# Fitting a nanobody to an acidic, aromatic surface

How do you grip a surface where acidic side chains lie beside exposed aromatic rings? The rings invite nonpolar packing, while the carboxylates need water or a polar partner. That is the problem posed by this site on a DUF1493 family protein from Pseudomonas.

Target sequence: MSLKTAINLDLGCDGADAEQLMQELEELFVIDFIDYDAYRYFQPEGYDVFLKRRAKGRGDKIPLTIGMLYQAIKAKRWDTQELESL

Starting nanobody: QVQLQESGGGLVQAGGSLRLTCALSERINGSYDVGWFRQPPGKEREFVASLNWGGSDTHYTDSVKGRFTISRDNAENTLYLQMNSLKTEDTAVYYCAAENVFSRSTNEEDLYWGQGTQVTVSS

Predicted complex (target, then binder):
């Protein structure tokens, strides 16, 4: 594992595992997640009730690296532009 | 646990404009999809528009494209529906709704719902 390892693309973290991880990070480290957009990194399973289709998510996934998680913890804030420029 | 409250409905003449507001009880982020449904008199509730709270994934039903705009304000924790060029067939009770993107909802009953606001478009 390195800071460049993508939990979503390299380790396959998605769905319920992703929800639990991101929720626990927010709660444990008291991170301001107002700028967080789950669909940038994940394609959750399930039925999209708004669009009446079988899959959620809206395009190619952006790598969510361990380095990004570490930086968000340090900053106490999810800043999409800052994190994705690492 | 998120609670939704619509406002801004009323009576308006055809061709007019109206802006609906949906206040959310909690700060949310791109872990939520939000949107608007409407129930015309004597008809089933139907989808109008949606977005992901992260701001990147906007959808509209065909009959409102080019006339309605869904948007949100993170600072005010508020969802909007700007309705322009209103038609009598837009008359309905409008509802805002929300869903966590990771939920395994299978139908509309699983969404978080507001109480609705009446929009009446007269000719």
């Amino acid at each position: 594992m390195s800071l460049k390892t993508a939990i979503n693309l390299d380790l396959g973290c998605d769905g319920a595992d992703a929800e639990q991880l991101m929720q626990e990070l927010e709660e444990l480290f008291v991170i301001d997640f107002i700028d967080y957009d789950a669909y940038r990194y994940f394609q959750p399973e399930g039925y999209d009730v708004f669009l009446k289709r079988r899959a959620k998510g809206r395009g190619d996934k952006i790598p969510l690296t361990i380095g990004m998680l570490y930086q968000a913890i340090k900053a106490k804030r999810w800043d999409t532009q800052e994190l994705e420029s690492l | 646990q998120v609670q939704l409250q619509e406002s801004g409905g009323g009576l308006v003449q055809a061709g007019g404009s109206l802006r609906l507001t949906c206040a959310l009880s909690e700060r949310i982020n791109g872990s939520y999809d939000v949107g608007w449904f409407r129930q015309p008199p004597g008809k089933e509730r139907e989808f109008v528009a949606s977005l992901n709270w992260g701001g990147s994934d906007t959808h509209y039903t065909d009959s409102v494209k080019g006339r309605f705009t869904i948007s949100r304000d993170n600072a005010e924790n508020t969802l909007y529906l700007q309705m322009n060029s209103l038609k009598t067939e837009d008359t309905a009770v409008y509802y805002c709704a929300a869903e966590n993107v990771f939920s395994r909802s299978t139908n509309e009953e699983d969404l978080y719902w507001g109480q609705g606001t009446q929009v009446t478009v007269s000719s």

All structures and effects on binding here are computed from a model's view of the interface, not measured. Numbering runs sequentially along each chain, without an antibody scheme.

Of the nanobody's three binding loops, CDR1 starts against target residues Phe33 to Tyr39, CDR2 reaches target Asp37, and CDR3 spans target Glu19, Phe42 and Lys56. The nanobody's framework helps cover target Phe50 and Leu51. Each trial makes its changes in the best design so far.

## CDR3 and its partners in CDR1

What do two new tyrosines in CDR3, E99Y and F102Y, do?

Result: Predicted binding is reduced. Binder position 99 trades a salt bridge with target Lys56 for packing against Val49 and Phe50. Binder Tyr102 gains a hydrogen bond to target Tyr36 but leaves Pro44. The whole nanobody also shifts, so the lost charge pair is only one possible cause.

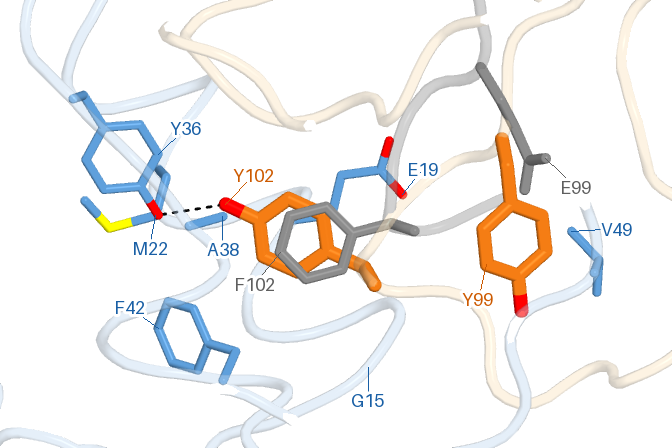
E99Y and F102Y near target Glu19, Tyr36 and Val49, with old side chains gray, new ones orange and target residues blue. Here and below, any dashes link polar atoms that lie close in one sampled model; the discussion ignores those that don't recur across predictions.

What if D33G in CDR1 and S103G in CDR3 remove two side chains?

Result: The pair is predicted to be neutral and is not kept. Binder Gly33 hydrogen-bonds to target Tyr39 through its backbone, shedding both a like-charge approach to Asp48 and packing against Phe50. Binder Gly103 lets go of target Lys56. Gains and losses may cancel.

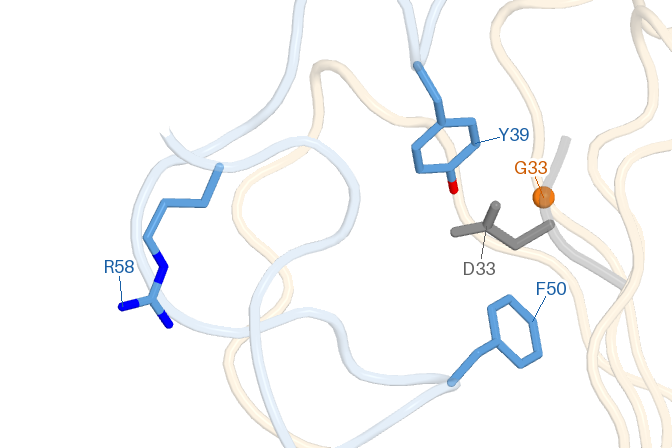
D33G beside target Tyr39, Phe50 and Arg58.

How does a branched side chain compare with a ring in F102I?

Result: Computed binding goes down. Binder Ile102 occupies the same patch but no longer reaches target Ala18 or Pro44, and its CDR3 neighbours lose their bonds to target Lys56. The broader ring may both fill this patch and position the loop.

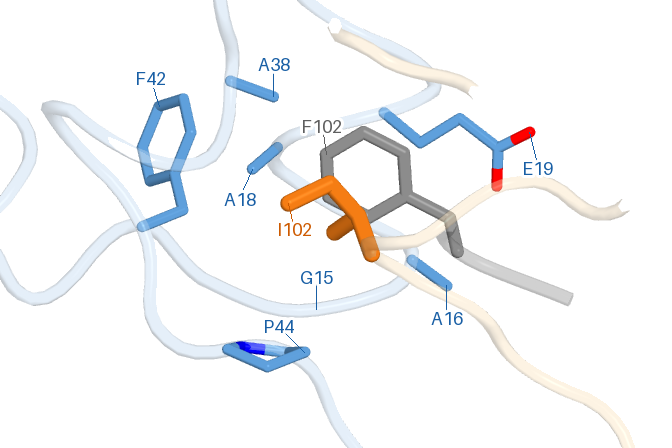
F102I among target Ala18, Glu19, Phe42 and Pro44.

What happens with larger aromatics in CDR3, V101W and S103Y?

Result: They are predicted to impair binding. Originally, binder Val101 rests on target Tyr39, and both positions make backbone hydrogen bonds to target Lys56. The variant cannot be placed reliably, so its contacts offer no explanation.

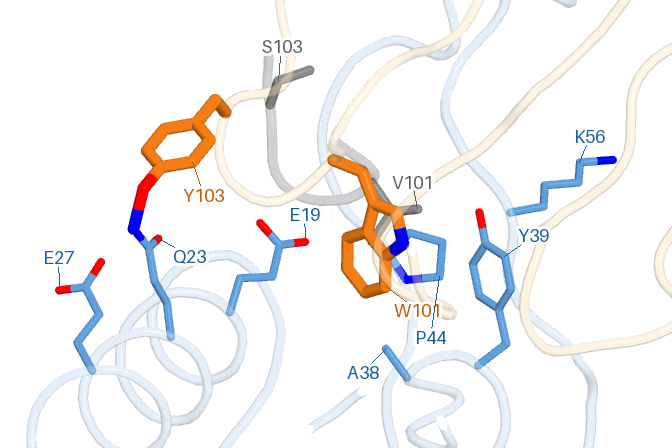
V101W and S103Y with target Tyr39, Pro44 and Lys56.

And if two arginines turn nonpolar, through R27L in CDR1 and R104F in CDR3?

Result: The combination is predicted to be deleterious. Binder Leu27 loses the arginine's contact with target Ile34. Binder Phe104 gives up a salt bridge to target Glu45 and, as the nanobody shifts, settles on much of the patch that binder Phe102 originally covers. The new packing apparently does not repay the disruption.

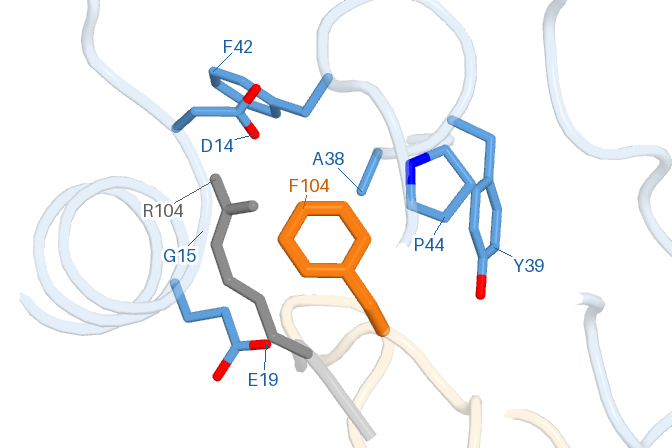
R104F near target Glu19, Tyr39 and Phe42, with the old binder laid onto the new pose.

## Around CDR1 and the target helix

What comes of S31F in CDR1 together with T106Q in CDR3?

Result: Predicted binding is improved, and both changes carry forward. Binder Ser31 only grazes the target, whereas Phe31 lies against target Met22, Gln23 and Glu26 on a helix, plus Phe33 and Tyr36 in a loop. Nearby hydrogen bonds rearrange, linking binder Asn29 to target Glu26 and binder Gly30 to target Phe33. Binder position 106 stays peripheral, so the ring is the likelier contributor, though it is not tested alone.

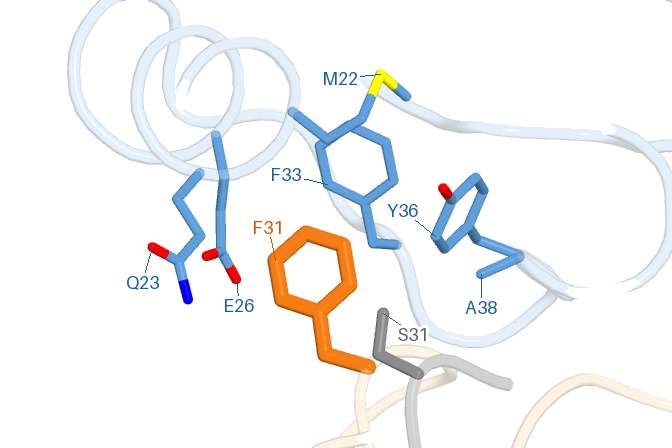
S31F with target Met22, Glu26, Phe33 and Tyr36.

How does the design respond to N29G in CDR1 and L111Y in CDR3?

Result: Computed binding drops. Binder Gly29 has no amide to offer target Glu26 and only skims Phe33 and Ile34. Binder Tyr111 keeps the leucine's contact with target Val49 but not with Phe50. Either loss could matter.

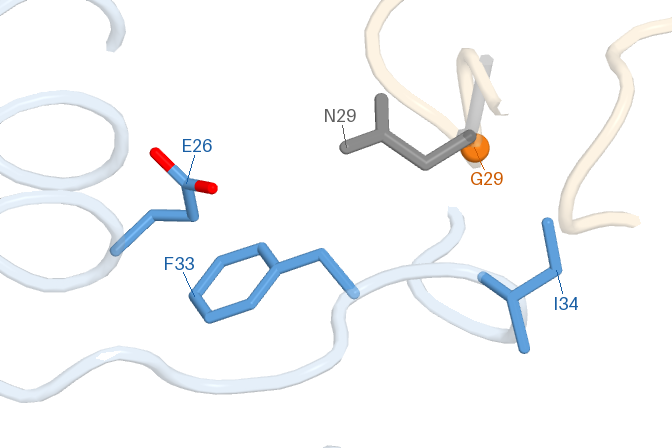
N29G beside target Glu26, Phe33 and Ile34.

What about returning to serine with F31S while adding F102Y?

Result: This is predicted to be damaging. Binder Ser31 vacates the patch around target Met22, and the backbone bond from binder Gly30 to target Phe33 disappears. Binder Tyr102 again hydrogen-bonds to target Tyr36, seemingly without making up the difference.

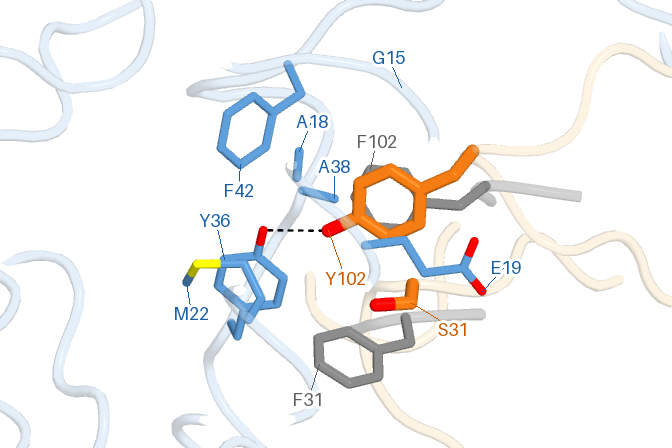
F31S and F102Y with target Glu19, Met22, Tyr36 and Phe42.

What follows when G30I and F31M alter adjacent CDR1 positions?

Result: Predicted binding is sharply reduced. Binder Ile30 loses the glycine's backbone bond to target Phe33 and takes over much of the ring's patch, leaving binder Met31 with target Gln23. The nanobody shifts, and its Asn29 separates from target Glu26. Glycine may permit a close approach that a branched residue cannot.

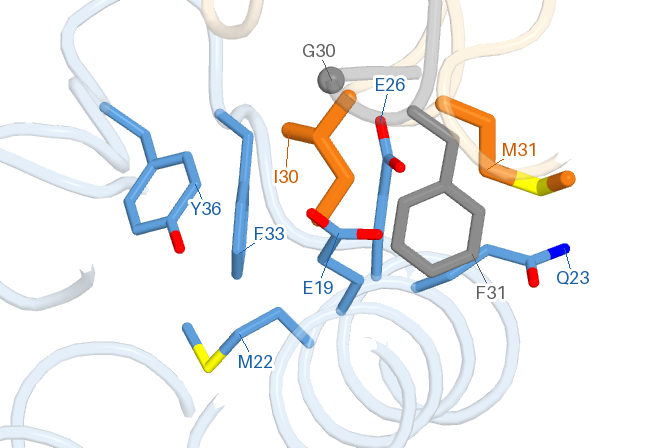
G30I and F31M near target Met22, Gln23 and Phe33, with the old binder laid onto the new pose.

## CDR2 and the surface around target Phe50

What is the effect of N52S in CDR2 paired with R104F?

Result: Computed binding falls steeply. The changes remove an asparagine that leans on target Tyr39 and an arginine paired with target Glu45. No dependable pose emerges, so what the replacements do is unknown.

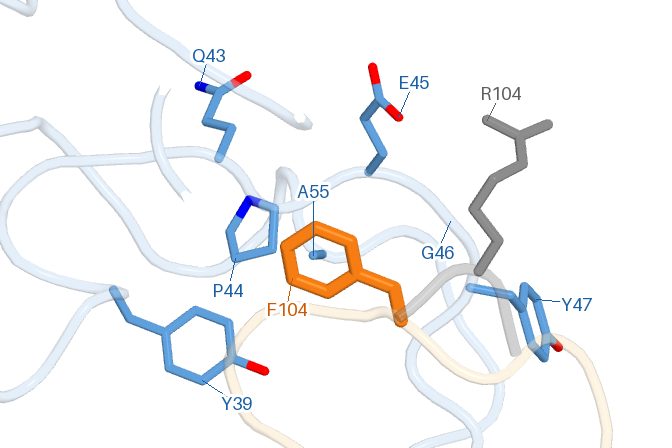
R104F near target Pro44, Glu45 and Tyr47, with the variant laid onto the earlier design's pose.

How do two polar substitutions, G54N in CDR2 and L111D in CDR3, fare?

Result: They are predicted to be strongly deleterious. Binder Asn54 comes closer than glycine, touching target Asp35 and hydrogen-bonding to the Tyr36 backbone. Binder Asp111, however, largely withdraws from target Val49 and Phe50, and binder Arg104 loses its salt bridge. A carboxylate probably suits that greasy surface poorly, although either change may contribute.

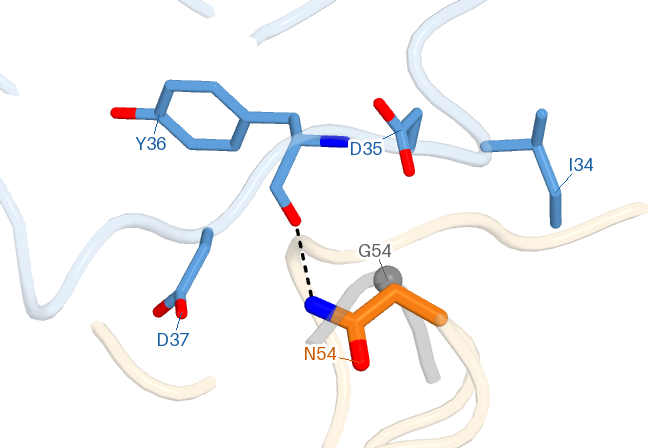
G54N alongside target Ile34, Asp35, Tyr36 and Asp37.

What does D33V in CDR1 do by itself?

Result: It is predicted to be beneficial and joins the best design so far. Binder Val33 gives up a hydrogen bond to target Tyr39, still packs against Tyr39 and Phe50, and removes a negative charge near target Asp48. Relieving repulsion while preserving packing is a plausible reason, and would fit the neutral trial with glycine, which does only the first.

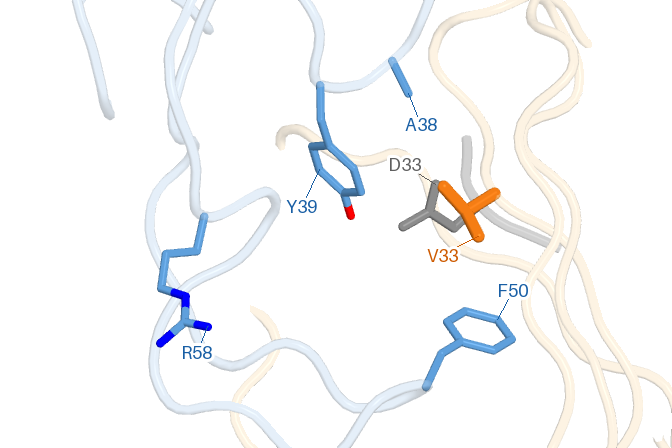
D33V with target Ala38, Tyr39 and Phe50.

## The acidic rim and the aromatic patches

Where do I28M in CDR1 and the charge reversal R104D lead?

Result: Predicted binding is essentially unchanged, and the pair is set aside. Binder Met28, like isoleucine, only brushes target Ile34. Binder Arg104 now rests against target Glu45 without a salt bridge, and Asp104 keeps that contact while adding a hydrogen bond to the backbone of target Gly46.

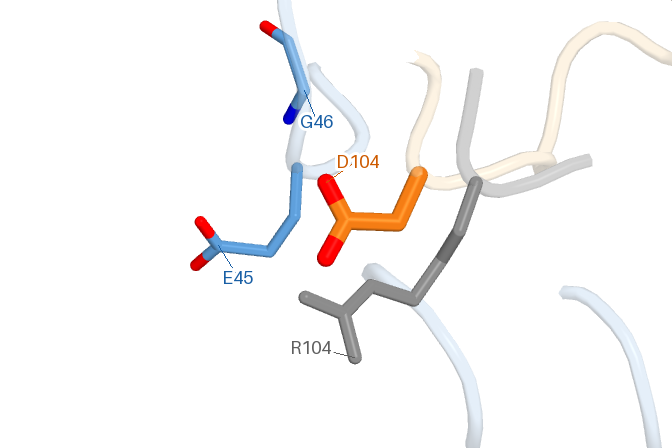
R104D beside target Glu45 and Gly46.

What if F31L and F102I make both positions aliphatic?

Result: This is predicted to impair binding severely. In the best design so far, both rings touch target Met22 and Tyr36 from adjoining patches. The variant has no trustworthy placement, so it is only an inference that ring shape matters beyond greasiness.

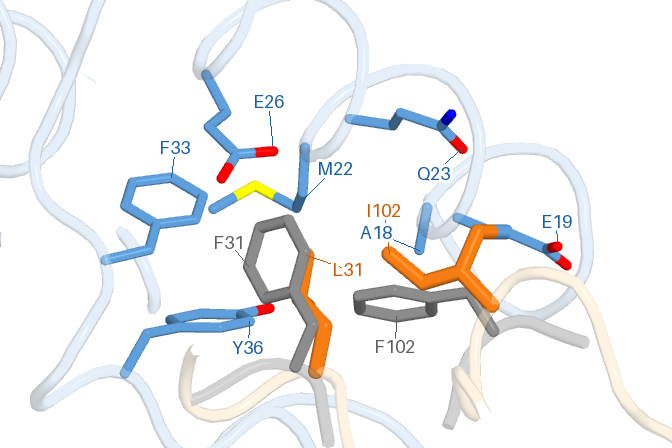
F31L and F102I with target Glu19, Met22, Phe33 and Tyr36.

How does F31S play out alongside Q106P in CDR3?

Result: Computed binding goes down markedly. Binder Pro106 picks up contact with target Gly46, but binder Ser31 abandons target Met22, Glu26, Phe33 and Tyr36. The CDR1 hydrogen bonds to target Glu26 and Phe33 go too, suggesting that the ring helps seat its neighbours.

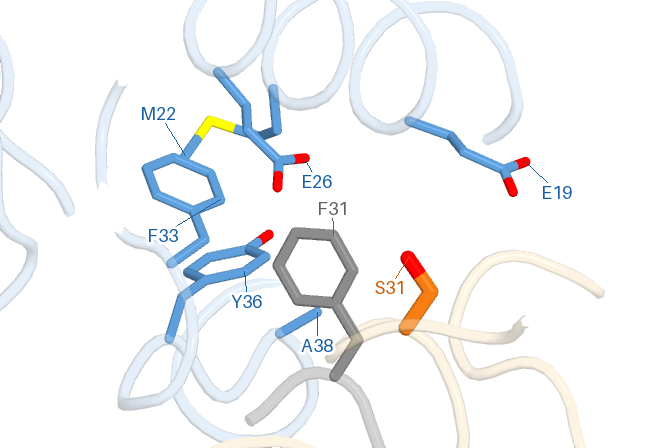
F31S near target Met22, Glu26, Phe33 and Tyr36.

What does R104D do without a second change?

Result: Predicted binding is reduced. Binder Asp104 again bonds to the backbone of target Gly46, but now holds its charge close to Glu45, where arginine had packed. Repulsion may contribute, though the contacts do not show why adding I28M makes the same change tolerable.

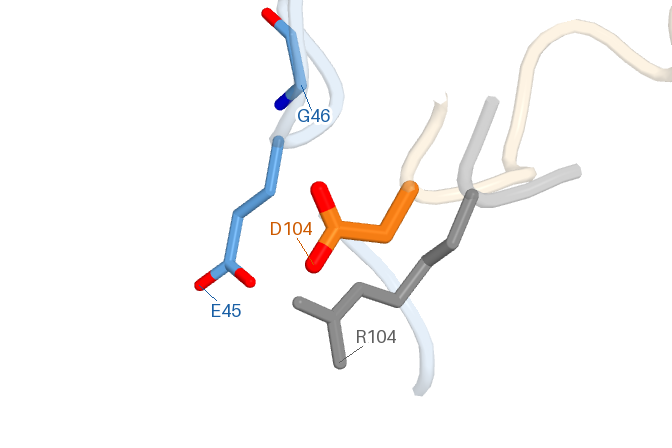
R104D with target Glu45 and Gly46.

What happens when I28M is combined with G55S in CDR2?

Result: The pair is predicted to be advantageous, and both changes are kept. Binder Ser55 settles against target Asp37, which glycine hardly reaches, while binder Met28 remains at the fringe of target Ile34. Elsewhere, binder Phe31 regains target Gln23 and binder Val33 loses target Tyr39. These modest rearrangements do not reveal which change is responsible.

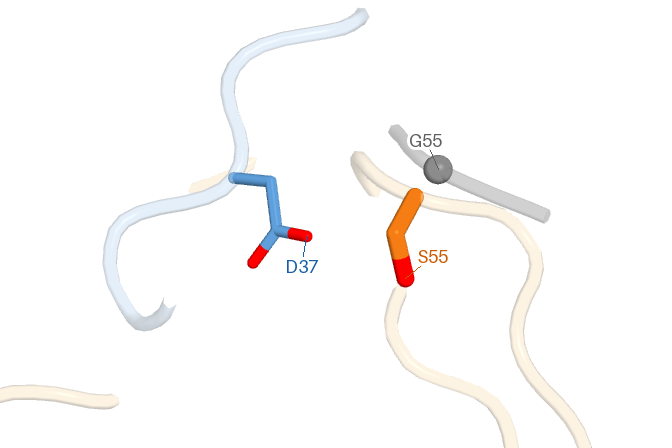
G55S next to target Asp37.

## The whole interface

The overall best design carries I28M, S31F, D33V, G55S and T106Q. Its predicted binding is far better than that of the starting nanobody, and its interface is modelled with confidence.

Final sequence: QVQLQESGGGLVQAGGSLRLTCALSERMNGFYVVGWFRQPPGKEREFVASLNWGSSDTHYTDSVKGRFTISRDNAENTLYLQMNSLKTEDTAVYYCAAENVFSRSQNEEDLYWGQGTQVTVSS

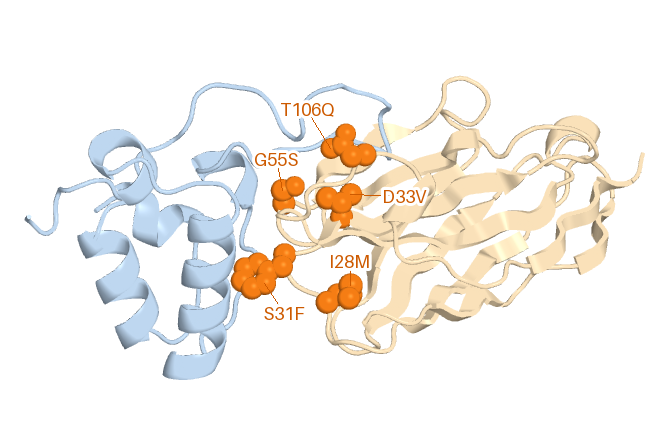
The final complex, with the target pale blue, the binder pale orange and side chains that differ from the start as orange spheres.

The predictions favor phenylalanine at binder positions 31 and 102, the first against target Met22, Phe33 and Tyr36, the second against target Ala18, Ala38 and Phe42. Every trial that replaces either ring lowers computed binding, although only F102I is tested alone. Around target Val49 and Phe50, they favor nonpolar cover from binder Val33 and Leu111, backed by framework Phe37 and Phe47.

Polar contacts complete the preferred arrangement. Binder Asn29 bonds to target Glu26, binder Gly30 meets the backbone of target Phe33, and binder Ser55 touches target Asp37. Binder Glu99 and Arg104 supply opposite charges for target Lys56 and Glu45, respectively.

With the caution that most evidence comes from paired changes, the predictions argue against bulk at binder position 30, large aromatics at 101 and 103 together, and aromatics in place of the charged residues at 99 and 104. They also favor keeping carboxylates away from binder positions 33 and 111 and, less consistently, 104, where the target presents either nonpolar surface or negative charge of its own.